The target is an HPr-related phosphotransferase system protein from Lentisphaera.

Target sequence: MNRQIKVTVSNEYGLHARPAAMIVRALGDFESEVLLKTDSEEANCRNILDLMSLAAACGQELDIHANGPDSEDAINKLKDLFESKFGE

Starting binder: QRSLEEFVEKFMEFLKEFVKKKGGRKFTLEDVETFLAEFEEKYGDEYEDEFREFVENLSESDIEKLVKIGNRMA

This is the structural model for those sequences.
């Protein structure tokens, strides 16, 4: 099953090491493949270096794409992380 | 869990220090091998499982991204 939503990076320092690790850890509970996409790049959400290389800044809008049997739950988990500003 | 976040934070701290020691020179593909060896020597026992899994899963594309990240720190 294929799902997609838009999120905005709202934590002050953006998608740095700690948020990237939180995303990877969160996906450990799910089977779906999940990508973050910008206008020009995409990142595998199970890959720390992919996420870090996006260099997504506060205020930046991203697309989350999830594909798999638990895609709705996986995408909702990531949505919650972005909305909670990764606890920052 | 907590250890993944700690590993990633320590890994990136060490990368920043490594890049700083280069005095503003570019972080290159050749530097990646040296950096990983130095991290393993200093922190390999502390983060043995995390580092092993990370290194075992490194692709050619991942190494290029690590170079990009390192140069962003310069």
């Amino acid at each position: 099953m294929n799902r997609q939503i838009k999120v905005t990076v709202s934590n002050e320092y953006g998608l740095h090491a700690r948020p990237a690790a939180m995303i990877v850890r969160a996906l450990g509970d799910f089977e779906s493949e999940v990508l973050l996409k910008t206008d020009s790049e995409e990142a595998n959400c199970r890959n720390i270096l992919d996420l870090m290389s996006l260099a997504a800044a506060c205020g930046q809008e991203l697309d989350i794409h999830a594909n798999g049997p638990d895609s709705e739950d996986a995408i909702n988990k990531l949505k919650d992380l972005f909305e909670s500003k990764f606890g920052e | 869990q907590r250890s993944l976040e700690e590993f990633v934070e320590k890994f990136m701290e060490f990368l920043k220090e490594f890049v700083k020691k280069k005095g503003g020179r570019k972080f290159t593909l050749e530097d990646v091998e040296t950096f990983l060896a130095e991290f393993e020597e200093k922190y390999g026992d502390e983060y043995e499982d995390e580092f092993r899994e990370f290194v075992e899963n490194l692709s050619e594309s991942d190494i290029e991204k690590l170079v990009k990240i390192g140069n962003r720190m310069a």

Every structure and outcome here comes from computation, and none has been measured in an assay.

## Mutant 1

Leu4→Phe + Phe11→Leu + Phe51→Trp + Glu64→Lys wins on predicted affinity against the starting binder and becomes the parent, the design that new mutants build on. Only position 4, in the binder's first helix, holds a steady target contact. Leucine lay against the target's Val24 and Arg25, while phenylalanine covers Ala21 and Val24. The ring may suit that nonpolar patch better, though the other mutations could contribute indirectly.

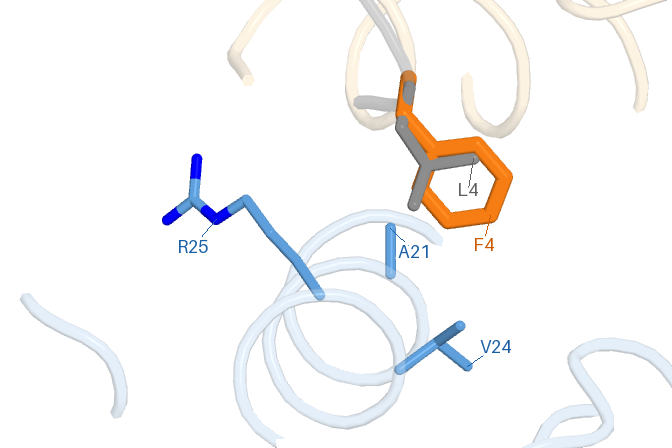
Leu4→Phe beside Ala21, Val24 and Arg25, with the old side chain gray, the new one orange and target residues blue. Throughout, dashed lines are the polar contacts of just the one model drawn; the discussion ignores those that don't recur across predictions.

## Mutant 2

Glu9→Lys + Lys68→Met is likely very detrimental to binding relative to the parent. Glu9 rested against the target's Arg18, whereas lysine, charged like arginine, only grazes Ala17. On the binder's fourth helix, methionine gives up Lys68's salt bridge to the target's Glu41. Both mutations plausibly spoil a charge match.

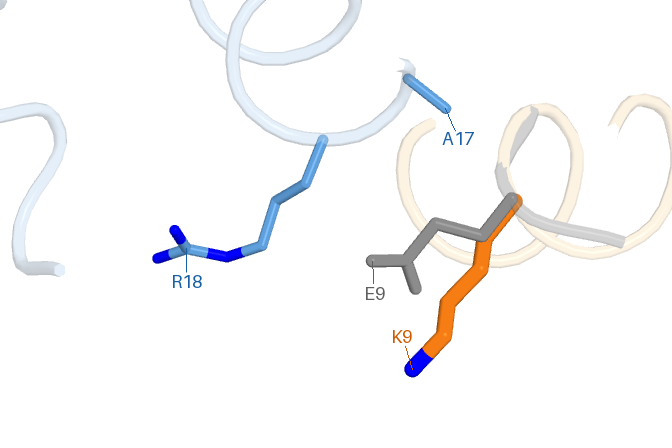
Glu9→Lys near the target's Ala17 and Arg18.

## Mutant 3

With Phe4→Leu + Val8→Leu + Arg52→Glu, the predicted grip is far looser than before. The complex is too uncertain to read contacts from. Val8 sat among the target's Ala17, Ala21 and Ile48, where leucine may be too long, and Phe4's ring is gone too. The binder's Arg52 had no steady contact.

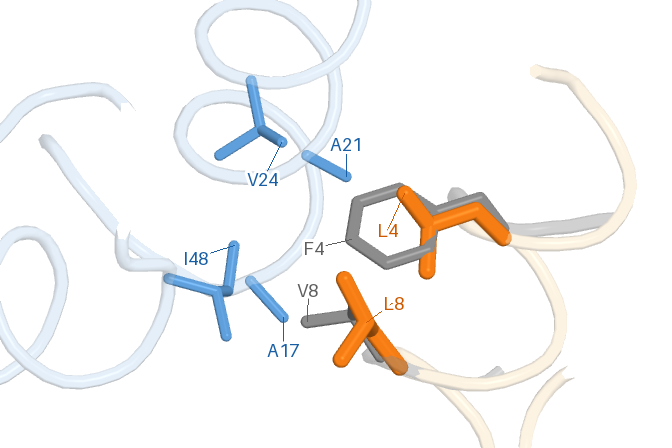
Val8→Leu and Phe4→Leu with the target's Ala17, Ala21, Val24 and Ile48.

## Mutant 4

With Gln1→Phe + Glu5→Lys + Lys65→Thr + Arg72→Tyr applied, binding is presumably much reduced. The binder docks differently, losing the salt bridges from Glu5 to the target's Arg25 and from Lys65 to its Asp50. Phe1 now meets the target's Tyr13, Lys5 brushes Ala55, Thr65 touches Asn47, and Tyr72 finds no lasting partner. Reversing the charge beside Arg25 is one plausible cause.

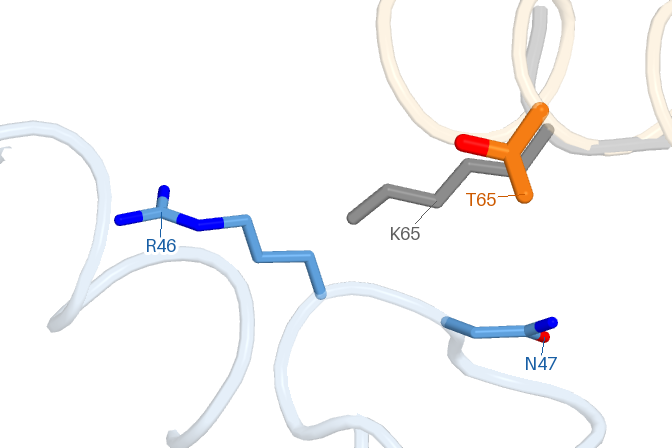
Lys65→Thr near the target's Arg46 and Asn47, with the old binder overlaid on the new pose.

## Mutant 5

The binder with Arg2→Lys + Phe4→Tyr + Arg72→Lys should bind far less avidly than the parent. The contacts don't explain why. Position 2 still skims the target's Arg25, and Tyr4 still covers Ala21 and Val24. Lys72 leaves the target's Ala55 but keeps the hydrogen bond to Ser53's backbone and adds a salt bridge to Glu41.

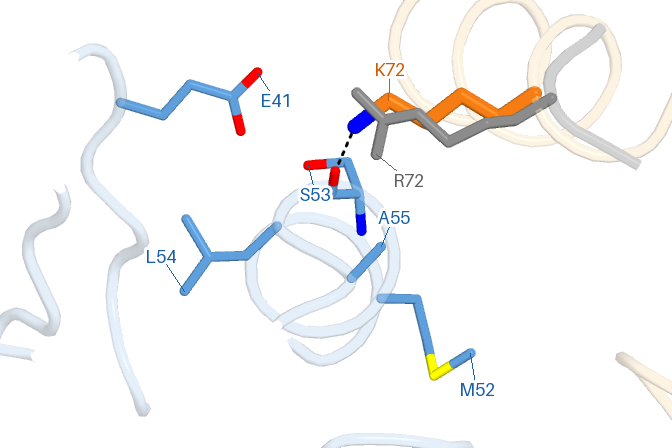
Arg72→Lys with the target's Glu41, Ser53 and Ala55.

## Mutant 6

Gln1→Trp + Met12→Tyr + Lys68→Gly is likely a setback. Trp1 leans on the target's Arg25, which glutamine hardly reached, and Tyr12 keeps methionine's contacts with Ala17 and Met52. The evident loss is Lys68's salt bridge to the target's Glu41, and glycine may also destabilize the helix.

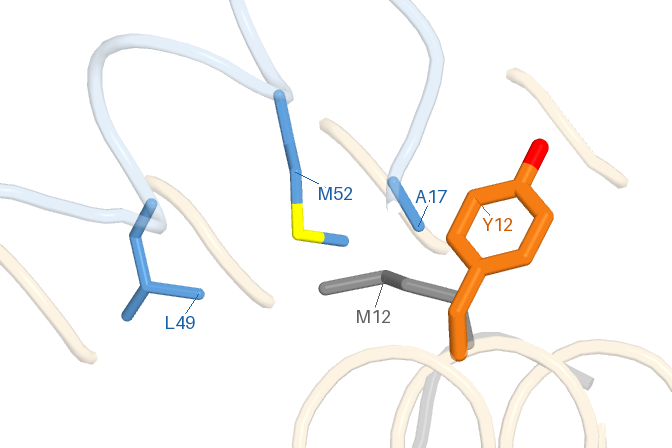
Met12→Tyr among the target's Ala17, Leu49 and Met52.

## Mutant 7

Against the parent, Arg2→Ser + Glu13→Ala + Lys65→Leu wins on predicted affinity and is carried forward. Ser2 hydrogen-bonds to the target's Arg25, removing a like charge from its neighborhood. Leu65 gives up the salt bridge to the target's Asp50 but still lies against it and Leu49, a natural hydrophobic partner. Position 13 has no steady contact either way. Better charge balance or better packing could account for the gain.

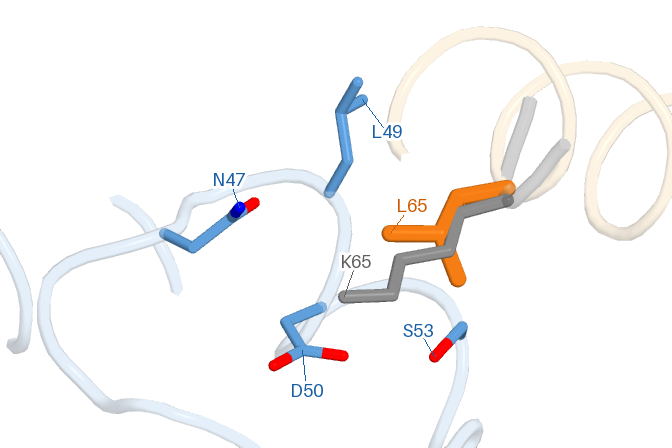
Lys65→Leu beside the target's Asn47, Leu49, Asp50 and Ser53.

## Mutant 8

Glu9→Phe + Phe54→His + Leu66→Met + Arg72→Gln is likely very harmful to binding. Phe9 spreads across the target's Ala17, Arg18 and Ala21, and Gln72 preserves arginine's contacts. But the binder's positions 54 and 66 both let go of the target's Leu49, and Phe4 leaves Ala21 and Val24. Losing those hydrophobic contacts probably outweighs anything the new ring adds.

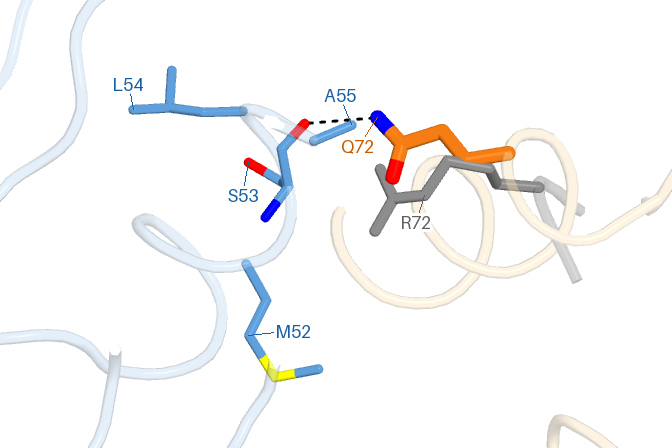
Arg72→Gln beside the target's Ser53 and Ala55.

## Mutant 9

The modelled grip of Glu5→Trp + Leu65→Lys + Leu66→Met is much looser than the parent's. Lys65 restores the salt bridge to the target's Asp50, and Met66 stays on Leu49. Trp5, however, turns to the target's Arg18, abandoning Ala21, Met22 and the Arg25 salt bridge. That makes Glu5 the likeliest loss.

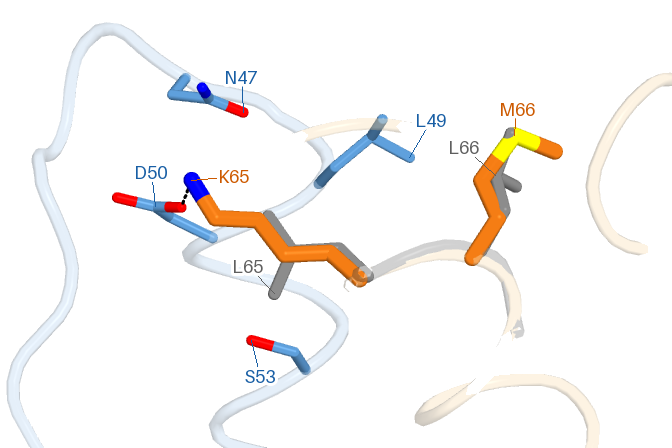
Leu65→Lys and Leu66→Met near the target's Leu49 and Asp50.

## Mutant 10

With Leu65→Phe + Leu66→Gln, binding presumably falls sharply. No reliable binding mode emerges. Both leucines lay against the target's Leu49, where a rigid ring may fit poorly and a polar amide would offer less hydrophobic cover.

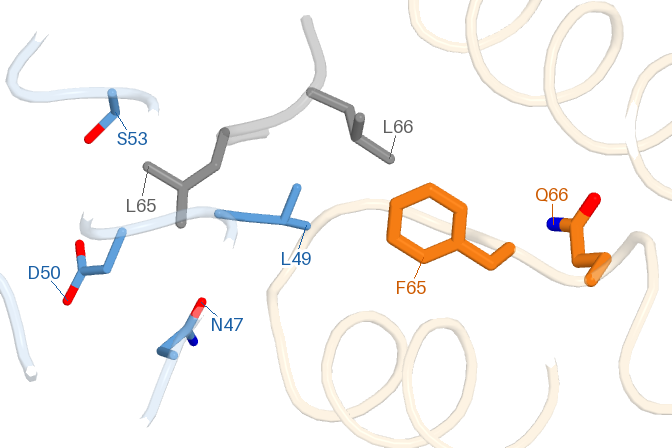
Leu65→Phe and Leu66→Gln overlaid on the parent's pose near the target's Leu49 and Asp50.

## Mutant 11

The Glu5→Met + Glu9→Arg + Leu66→Ile + Ile69→Ala mutant should bind far less avidly than the parent. Its placement is uncertain. It removes the acids facing the target's Arg25 and Arg18, and shortens Ile69, which spanned Leu49, Met52 and Ser53. Both helices probably suffer.

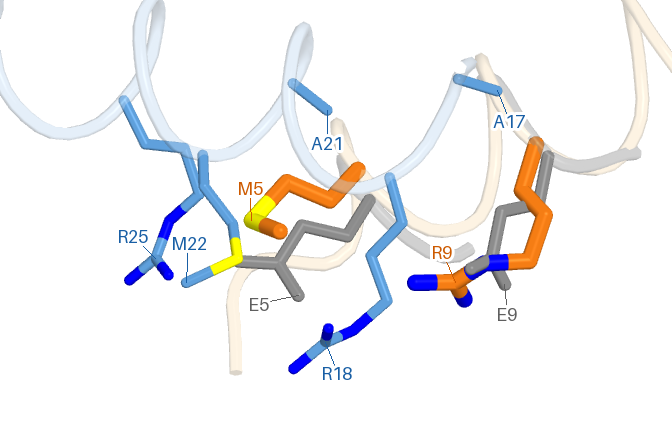
Glu5→Met and Glu9→Arg overlaid on the parent's pose near the target's Arg18, Met22 and Arg25.

## Mutant 12

Phe4→Trp + Glu5→Tyr + Leu65→Ala + Leu66→Ser is likely a major setback. The binder has no dependable position on the target. Larger rings may crowd the target's Ala21 while forfeiting the Arg25 salt bridge, and alanine and serine seem too small to cover Leu49.

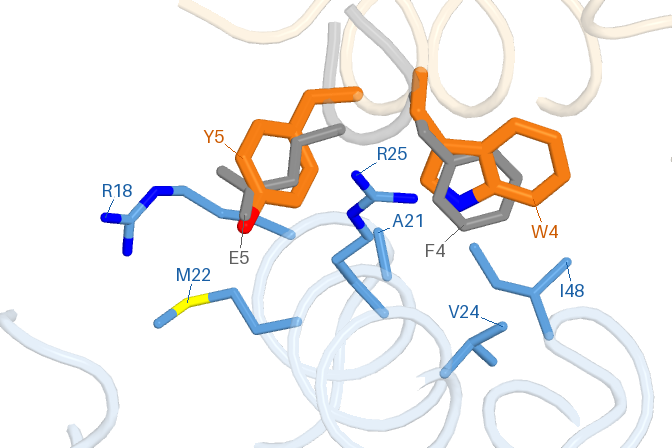
Glu5→Tyr and Phe4→Trp with the target's Ala21, Met22, Val24 and Arg25.

## Mutant 13

Val8→Tyr + Glu9→Tyr + Lys68→Phe loses heavily to the parent on predicted affinity. Here too the docking is unresolved. Tyrosine may overfill valine's space by the target's Ala17, Ala21 and Ile48, and the other rings replace charges that complemented Arg18 and Glu41.

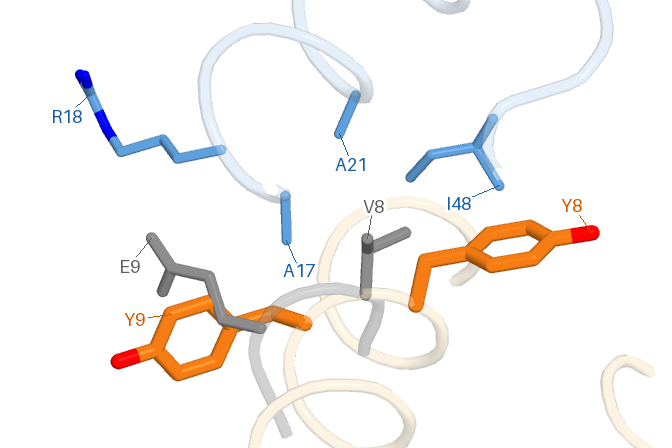
Val8→Tyr and Glu9→Tyr with the target's Ala17, Arg18, Ala21 and Ile48.

## Mutant 14

Phe4→Thr + Asp62→Ser + Lys68→Glu + Arg72→Tyr is likely severely detrimental to binding. Without a trustworthy complex, only the parent's contacts offer clues. Threonine removes the ring from the target's Val24, serine replaces the aspartate that hydrogen-bonded to Asn47, and Glu68 would face Glu41 with a like charge.

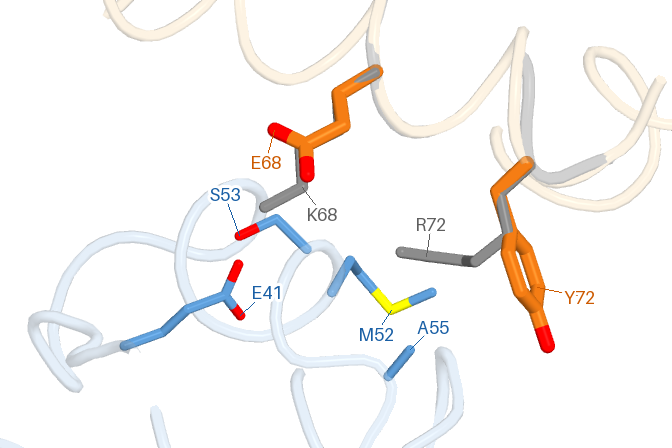
Arg72→Tyr and Lys68→Glu overlaid on the parent's pose near the target's Glu41, Ser53 and Ala55.

## Mutant 15

The predicted grip of Glu33→Lys + Arg72→Met is tighter than before, making this the new parent. Arg72 hydrogen-bonded to the backbone of the target's Ser53 and touched Ala55, whereas methionine simply nestles against both residues. A flexible nonpolar chain may suit this spot because it is cheaper to take out of water. Position 33, in the second helix, has no steady target contact, but an indirect contribution remains possible.

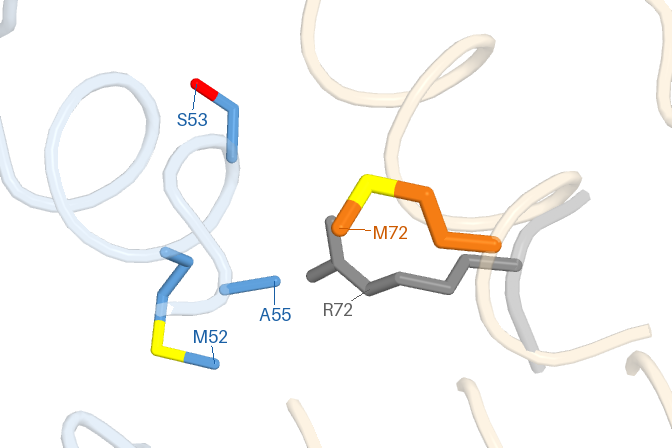
Arg72→Met beside the target's Met52, Ser53 and Ala55.

## Mutant 16

With Glu9→Lys + Lys68→Asp applied, binding is presumably greatly reduced. The model cannot place the binder with confidence. In the parent's arrangement, Lys9 would face the target's Arg18 and Asp68 its Glu41, so attraction probably turns to repulsion at both sites.

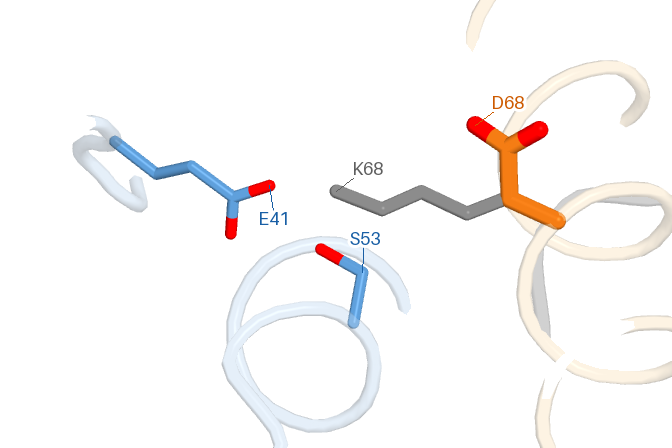
Lys68→Asp overlaid on the parent's pose near the target's Glu41 and Ser53.

## Mutant 17

The binder with Ser2→Asn + Leu66→Phe + Ile69→Val should bind much less avidly than the parent. Asn2 stays against the target's Arg25 and Phe66 against Leu49. The shorter Val69 keeps Met52 and Ser53 but loses Leu49, as do the binder's unchanged Phe54 and Asp62. The ring may be pushing its neighbors away from that leucine.

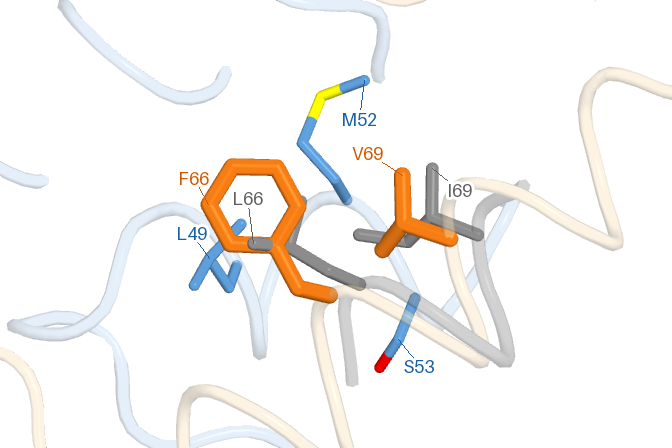
Ile69→Val and Leu66→Phe with the target's Leu49, Met52 and Ser53.

## Mutant 18

Ser2→Leu + Leu66→Tyr is likely a large step backward. No convincing complex forms in the prediction. Tyrosine may be the wrong shape for the cluster around the target's Leu49, although the change beside Arg25 could also matter.

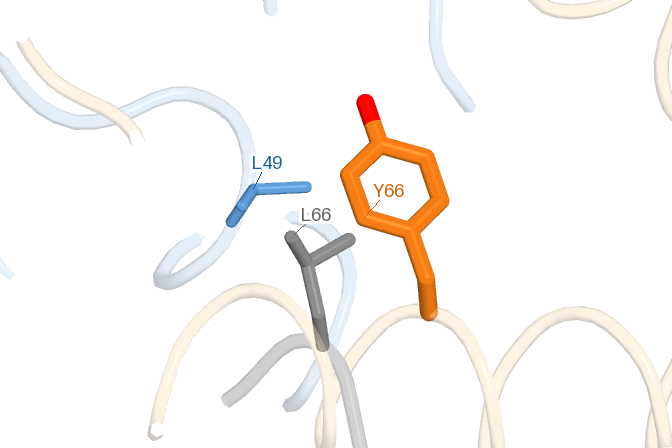
Leu66→Tyr beside the target's Leu49.

## What the target wants

The best design is mutant 15, which also carries the mutations of mutants 1 and 7. It has a confidently modelled interface and is predicted to bind far better than the starting binder.

Final binder: QSSFEEFVEKLMAFLKEFVKKKGGRKFTLEDVKTFLAEFEEKYGDEYEDEWREFVENLSESDIKLLVKIGNMMA

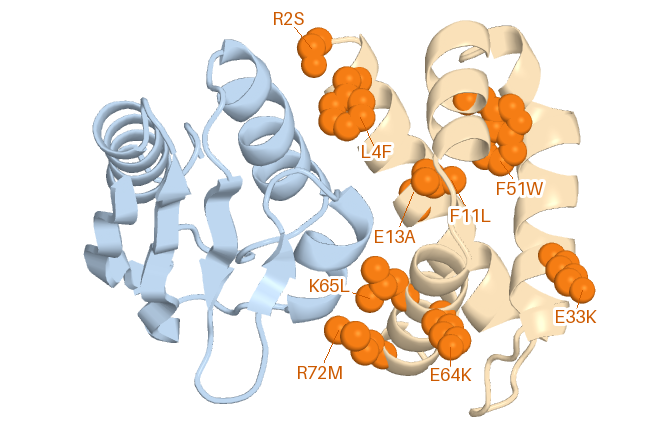
The final complex, with the target pale blue, the binder pale orange and side chains that differ from the start as orange spheres.

No mutation was tested alone, so these preferences are inferred from combinations. On the binder's first helix, the predictions favor Phe4 over the target's Ala21 and Val24, a compact Val8 by Ala17 and Ile48, and Met12 reaching Met52. They also favor acids at positions 5 and 9, facing the target's Arg25 and Arg18, and a small, uncharged Ser2 nearby.

On the other side, they favor a hydrophobic collar around the target's Leu49, built from the binder's Phe54, Leu65, Leu66 and Ile69. Around it, Asp62 hydrogen-bonds to the target's Asn47, Lys68 pairs with Glu41, and Met72 rests on Ser53 and Ala55.

The predictions argue against enlarging Val8, shrinking Ile69, replacing Leu66, and removing or reversing the charges at positions 5, 9 and 68. Not every polar contact needs keeping, though: improved mutants traded those at positions 65 and 72 for nonpolar, nonaromatic side chains.